Client: One isoleucine stands out at this site, a greasy loop residue on a largely polar surface. The target is a bacterial cupin domain-containing protein: MEILDFTKIAGFPYAERQKNVLYKTDDFKIRIIDLPENGTISECDMIAHVVFVVMYGQVDVTVNGKEYRLSEKQSLASEPATFSMRTENGAKLMGIQIQKHEK

The starting design is a 63-residue minibinder: DSDEEISIIYDTIVNYYYRNGYIDEEIRERFLRRLRRAIKRSPEDIDEALDDFFWFLSSLEDD

How do they meet?

Consultant: Every structure and binding effect here is computed, not measured. Binder helix 2 lies against that isoleucine, target Ile47, and offers arginines to target Glu43 and Asp45. Helix 3 sets carboxylates against target Arg17, Lys24, Lys29 and Arg31, while its Trp55 nestles among target Lys24, Phe28, Lys29, Gln97 and Gln99.

Client: What does the first step on the binder, p.Tyr16Glu/p.Tyr22Arg/p.Ile27Thr, do?

Consultant: Predicted affinity increases, and this becomes the working design. Binder Ile27 rests on target Ile47 and Pro80, whereas threonine, with its hydroxyl, hydrogen-bonds to target Lys100. Binder positions 16 and 22 make no lasting contact before or after, so Thr27 is the plausible contributor, though its effect is not isolated.

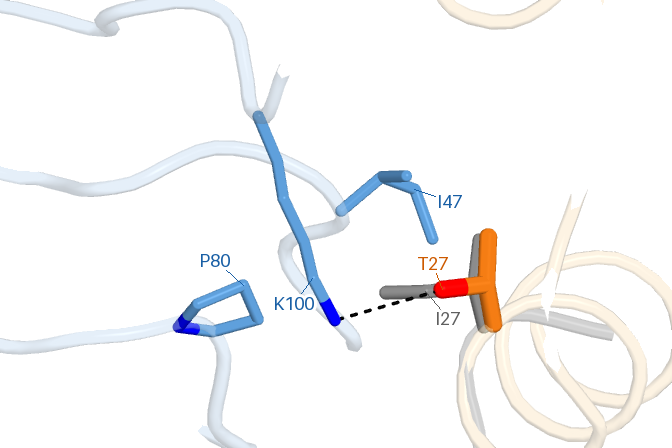
Binder p.Ile27Thr, with the old side chain gray, the new one orange, and target Ile47, Pro80 and Lys100 blue. The close-ups each come from a single predicted structure, whose polar contacts are dashed; the description keeps to bonds found in a majority of the models.

Client: And p.Arg41Lys/p.Asp47Lys/p.Ser59Gly?

Consultant: That is predicted to be harmful, so it is dropped. Binder Lys41 keeps the hydrogen bond to the target's Glu43 backbone, and position 47 only grazes the target either way. Gly59 exchanges packing against target Gln99 for a backbone hydrogen bond to target His101, and binder Asp51 loses its salt bridge to target Lys29. Glycine may also loosen the helix.

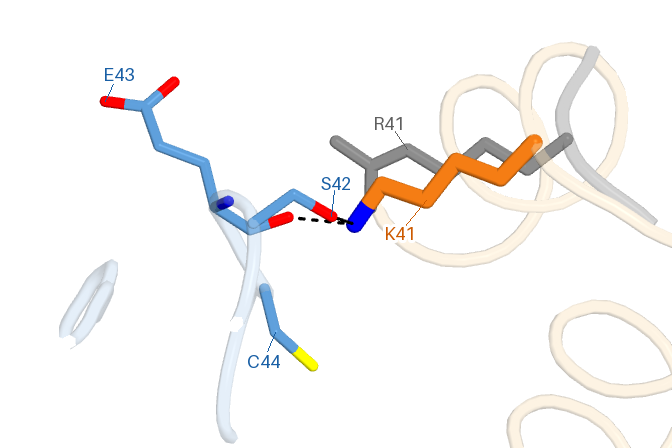
Binder p.Arg41Lys beside target Ser42, Glu43 and Cys44.

Client: What about p.Thr27Val/p.Phe31His?

Consultant: Predicted affinity decreases sharply, and the working design stands. Valine resembles threonine but lacks the hydroxyl, and the hydrogen bond to target Lys100 goes, as does binder Asp24's salt bridge to that lysine. Histidine still meets target Ile47, but is probably a poorer partner for a hydrocarbon side chain than phenylalanine.

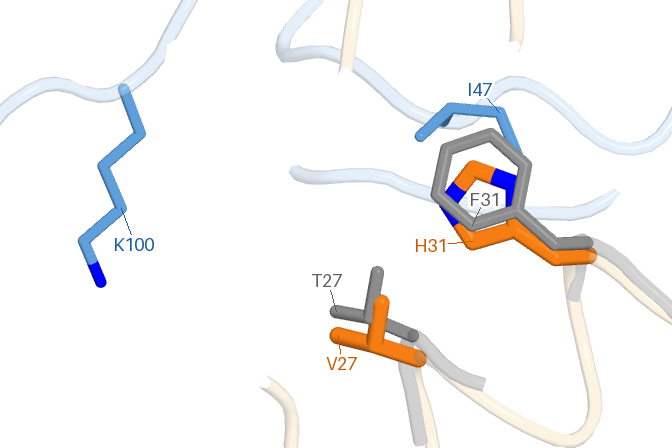
Binder p.Thr27Val/p.Phe31His with target Ile47 and Lys100.

Client: How does p.Arg33Ala/p.Arg41Gln fare?

Consultant: It is predicted to bind more tightly, and both edits are kept. Alanine gives up a salt bridge to target Asp45, while glutamine's neutral amide preserves the bond to the target's Glu43 backbone. Binder Glu26 gains a salt bridge to target Lys100, but others are lost, so the contacts do not clearly explain the gain.

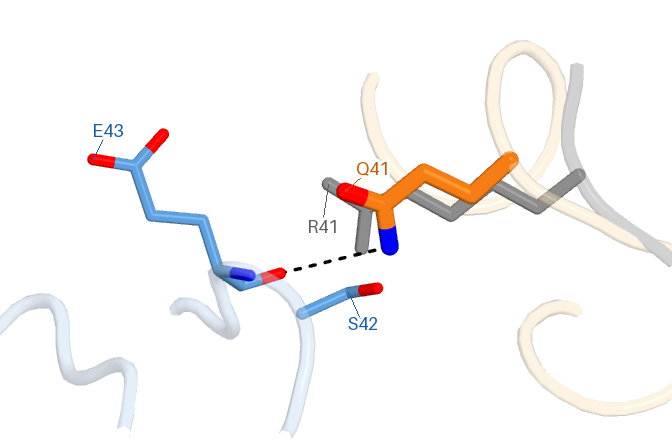
Binder p.Arg41Gln near target Ser42 and Glu43.

Client: What follows from p.Asp24Ser/p.Asp62Lys?

Consultant: The pair is predicted to stabilize the complex and is carried forward. Neither aspartate has a steady partner in the preceding design. Binder Ser24 now hydrogen-bonds to target Glu102, and binder Lys62 forms a salt bridge with target Asp26. Binder Phe56 also settles against target Ile47 and Glu102. Both edits remove negative charge near target acids, which probably eases the approach.

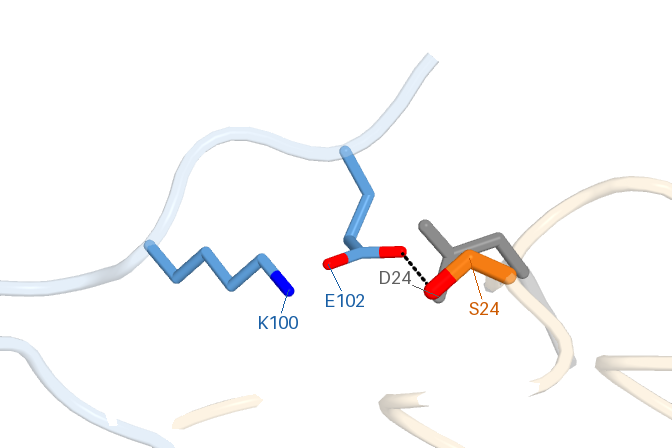
Binder p.Asp24Ser with target Lys100 and Glu102.

Client: And p.Arg22Met/p.Glu44Ser/p.Asp51Glu?

Consultant: These are predicted to be harmless, but bring no gain and are not adopted. Binder Ser44 adds contacts with target Ala15 and Arg17, while position 22 stays peripheral. Binder Glu51 holds target Lys24 but loses Lys29, and binder Phe56 leaves target Ile47. The gains and losses may cancel.

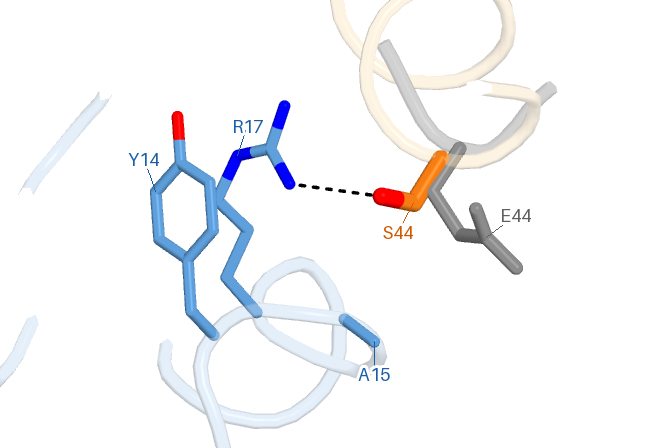
Binder p.Glu44Ser beside target Tyr14, Ala15 and Arg17.

Client: What happens with p.Gly21Lys/p.Ile23Thr/p.Gln41Thr?

Consultant: The predicted effect is strongly negative, so none is kept. Binder Thr23 retains little of isoleucine's packing against target Glu102. Binder Thr41 loses the bond to the target's Glu43 backbone, perhaps being too short, and binder Arg30 and Phe31 both come away from target Ile47. Replacing glycine could also strain the binder's loop.

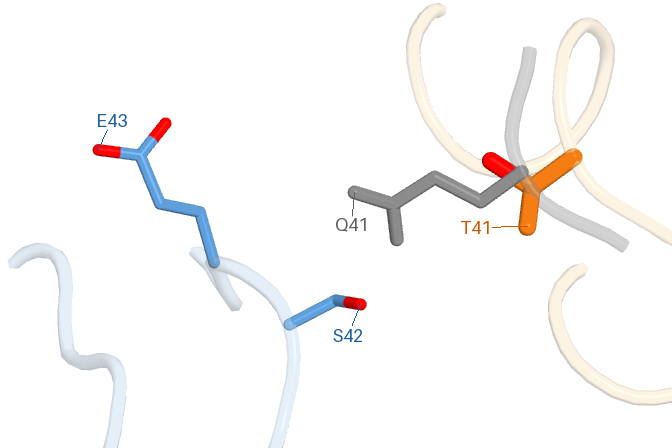
Binder p.Gln41Thr near target Ser42 and Glu43.

Client: How about p.Arg30Trp/p.Arg34Tyr?

Consultant: This variant is predicted to bind far more weakly and is discarded. Binder Arg30 and Arg34 hydrogen-bond to the backbones of target Pro80 and Asp45, respectively. Tryptophan still packs but loses its bond, and tyrosine merely brushes target Asp45. Stiff rings seem poor substitutes for flexible donors that can reach backbone carbonyls.

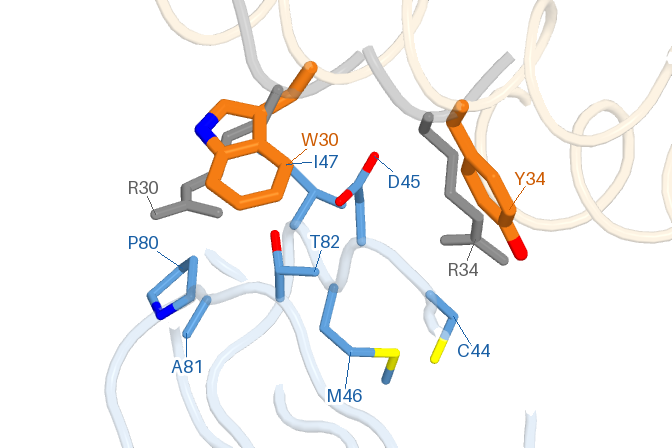
Binder p.Arg30Trp/p.Arg34Tyr with target Cys44 to Ile47 and Pro80 to Thr82.

Client: And p.Arg34Lys/p.Glu48Asp?

Consultant: Predicted affinity is about unchanged, and the working design stays. Binder Lys34 preserves the bond to the target's Asp45 backbone, though packing against target Cys44 goes. Binder Asp48 pairs with target Arg17 instead of Arg31. Each edit conserves charge, which may be why the pair is tolerated.

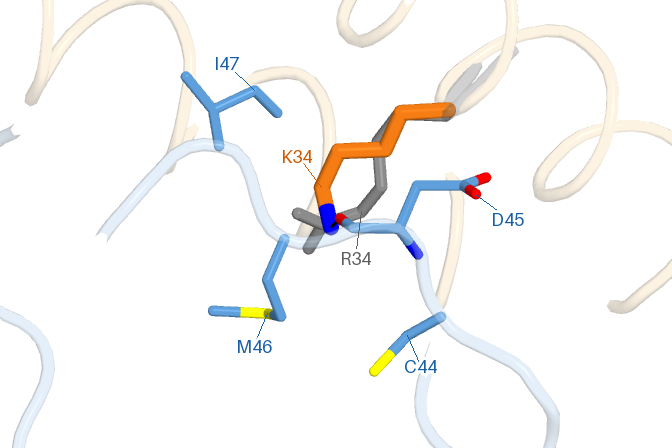
Binder p.Arg34Lys beside target Cys44, Asp45, Met46 and Ile47.

Client: What does p.Phe31Leu/p.Asp45Gly/p.Glu48Arg do?

Consultant: It is predicted to destabilize the complex and is set aside. Binder Arg48 puts a positive charge beside target Arg31, where glutamate makes a salt bridge. Binder Gly45 loses the bridge to target Arg17, while leucine still touches target Ile47. A poorer charge match is a likely cause, but the edits are not separated.

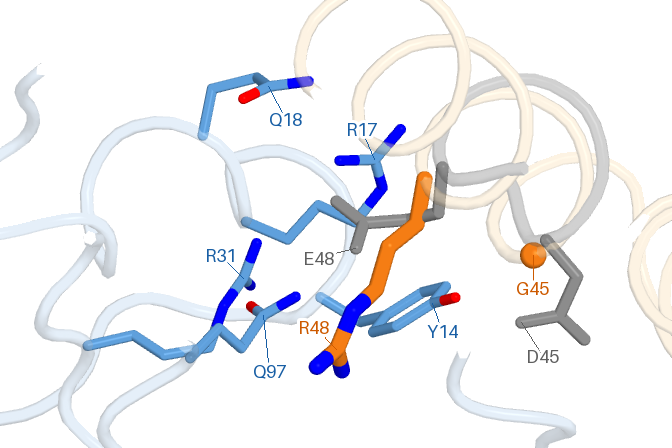
Binder p.Asp45Gly/p.Glu48Arg with target Tyr14, Arg17 and Arg31.

Client: And the step p.Leu32His/p.Asp45Ser/p.Asp63Gln?

Consultant: It is predicted to be helpful and becomes the working design. Binder Ser45 holds target Arg17 by a hydrogen bond instead of a salt bridge and lets go of target Tyr14. Binder Gln63 gains a hydrogen bond to target His101, and position 32 stays off the interface. Binder Arg30 also shifts, trading target Ile47 and the Pro80 backbone for bonds to target Thr82 and the Met46 and Ala81 backbones. Any of these changes could contribute.

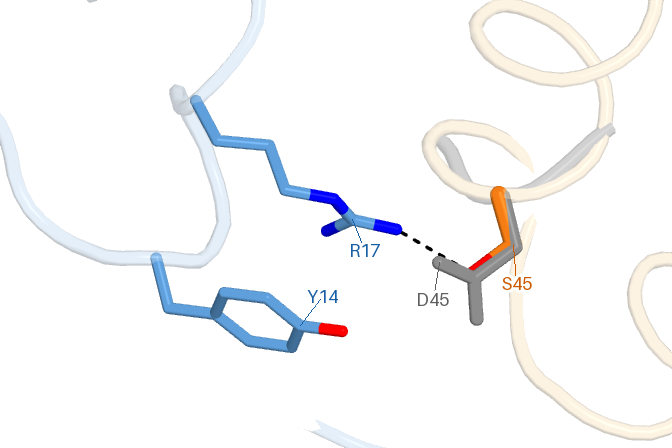
Binder p.Asp45Ser near target Tyr14 and Arg17.

Client: What about p.Arg30Tyr/p.Ser45Trp/p.Ser59Gln?

Consultant: Predicted affinity decreases greatly, and the edits are dropped. Binder Trp45 leaves target Arg17 for the stretch from Ile41 to Cys44, and binder Gln59 adds bonds to target Lys100 and His101. Binder Tyr30 bonds to the target's Ile47 backbone but loses arginine's network with target Met46, Ala81 and Thr82. The added contacts apparently cannot repay what is disturbed.

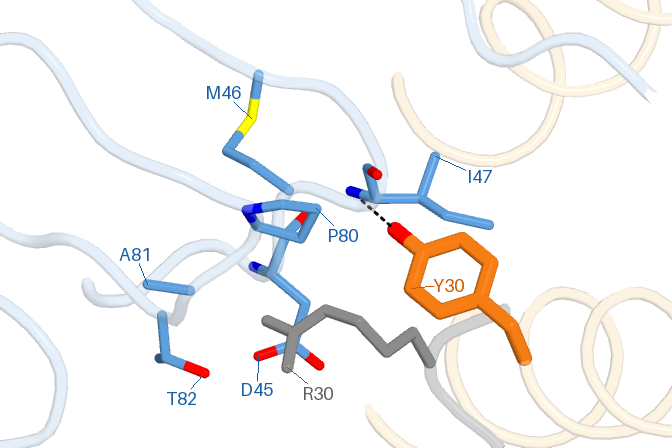
Binder p.Arg30Tyr with target Met46, Ile47, Ala81 and Thr82.

Client: How does p.Phe31Leu/p.Gln41Val/p.Phe56Lys turn out?

Consultant: It is predicted to be very harmful and is not kept. No reliable bound arrangement emerges, so its contacts are unknown. In the working design, both phenylalanines lie against target Ile47 and binder Gln41 bonds to the target's Glu43 backbone. Lysine would bring charge to that greasy contact, and valine's side chain cannot hydrogen-bond.

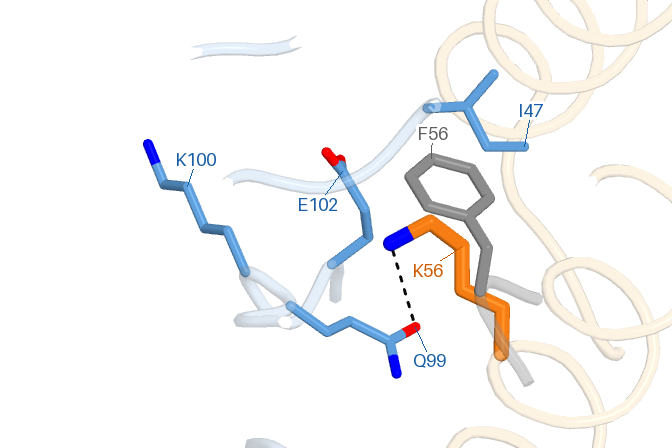
Binder p.Phe56Lys with target Ile47, Gln99, Lys100 and Glu102.

Client: And p.Trp55Arg/p.Gln63Leu?

Consultant: The predicted effect is strongly negative, leaving the working design in place. Again the variant's placement is uncertain. Binder Trp55 packs broadly and hydrogen-bonds to the target's Thr25 backbone. Arginine would remove that ring and put positive charge near target Lys24 and Lys29. That seems the larger loss, but leucine also removes the amide that bonds to target His101.

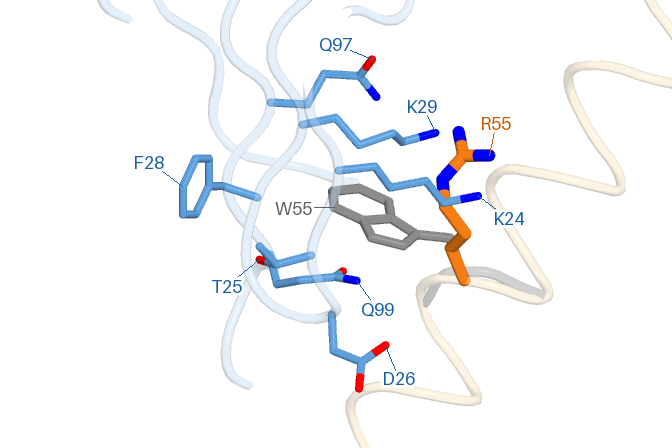
Binder p.Trp55Arg, overlaid on the earlier design's pose, with target Lys24, Phe28, Lys29, Gln97 and Gln99.

Client: What comes of p.Phe31Glu/p.Phe56Val/p.Gln63Arg?

Consultant: The variant is predicted to bind much more weakly and is discarded. Binder Glu31 and Val56 still touch target Ile47, but a carboxylate and a small side chain probably cover it less well than two rings. Val56 also loses target Glu102, and binder Arg30 loses its bonds to target Met46 and Thr82. Binder Arg63 keeps the bond to target His101.

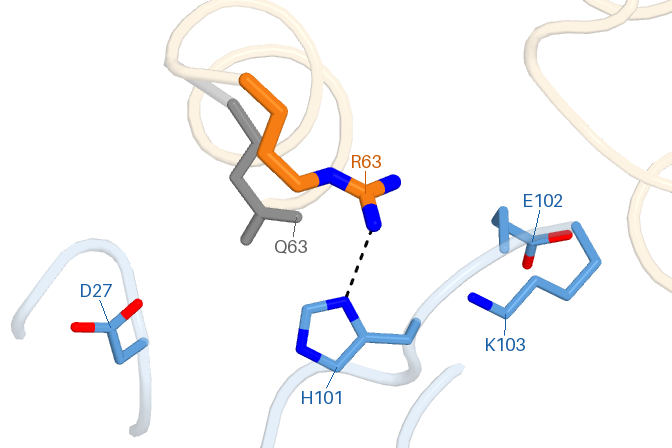
Binder p.Gln63Arg near target Asp27, His101, Glu102 and Lys103.

Client: And p.Arg30Met/p.Gln41Asp?

Consultant: Predicted affinity decreases, so neither edit stays. Methionine lies against target Ile47, Pro80 and Ala81 but makes none of arginine's hydrogen bonds, suggesting that packing alone is insufficient here. Binder Asp41 bonds to target Ser42 instead of the Glu43 backbone and brings negative charge toward an acidic loop.

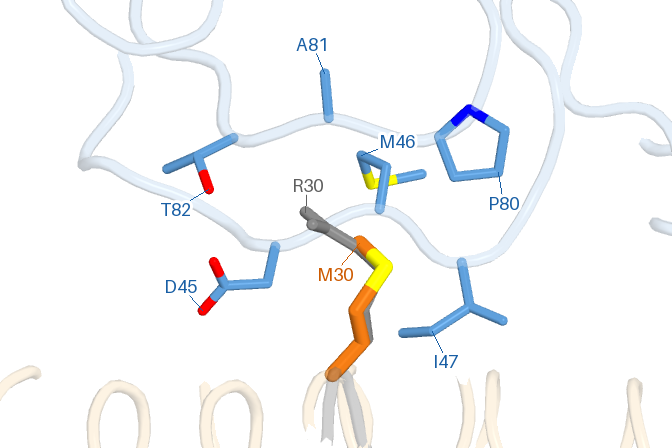
Binder p.Arg30Met with target Met46, Ile47, Pro80, Ala81 and Thr82.

Client: What about p.Thr27Tyr/p.Phe31Val?

Consultant: The pair is predicted to destabilize the complex severely and is dropped. Binder Thr27's hydrogen bond to target Glu102 and binder Phe31's packing against target Ile47 both vanish, and neither replacement finds a lasting partner. Neighboring contacts with target Lys100 and Glu102 go too. Tyrosine may be too bulky and valine too short.

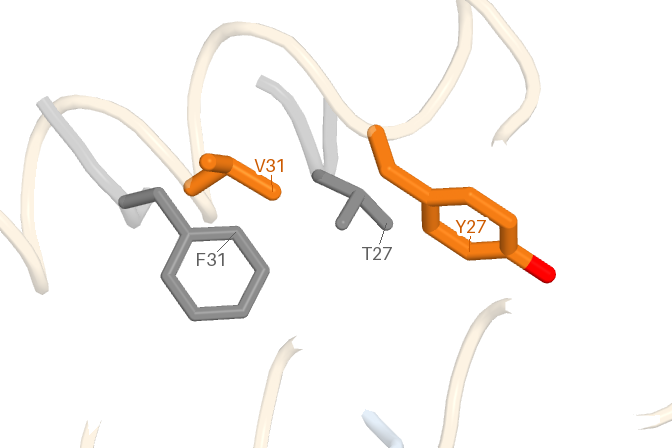
Binder p.Thr27Tyr/p.Phe31Val, with the old binder overlaid on the new pose and no target residue near enough to draw.

Client: Which design is best overall?

Consultant: The one completed by p.Leu32His/p.Asp45Ser/p.Asp63Gln, which also carries p.Tyr16Glu/p.Tyr22Arg/p.Ile27Thr, p.Arg33Ala/p.Arg41Gln and p.Asp24Ser/p.Asp62Lys. Its interface is confidently modelled, and it is predicted to bind far more tightly than the start: DSDEEISIIYDTIVNEYYRNGRISEETRERFHARLRRAIKQSPESIDEALDDFFWFLSSLEKQ

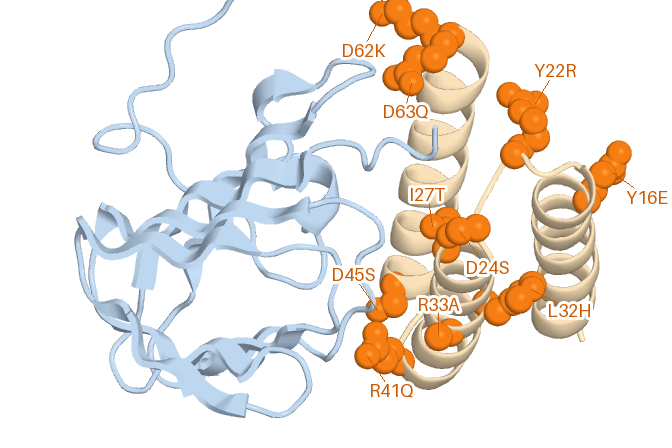
The final complex, with the target pale blue, the binder pale orange and side chains that differ from the start as orange spheres.

Client: So what does this target want from a binder?

Consultant: Since the edits come in groups, preferences at single positions are inferences. The predictions favor aromatic anchors: binder Trp55 among target Lys24, Phe28, Lys29 and Gln99, and binder Phe31 and Phe56 against target Ile47. They favor long hydrogen-bond donors facing the target's loop backbones, with arginine at binder position 30, arginine or lysine at 34 and glutamine at 41. Small hydroxyl side chains at binder positions 24 and 27 suit target Glu102.

Charge is best matched locally, with binder acids at 48, 51 and 52 facing target Arg17, Lys24, Lys29 and Arg31, binder Glu26 facing target Lys100, binder Arg37 facing target Glu43 and Asp45, and binder Lys62 facing target Asp26. On the binder, the predictions argue against shrinking or charging the aromatic anchors, replacing Arg30 with a ring or methionine, putting valine or tyrosine at 27, and reversing the charge at 48.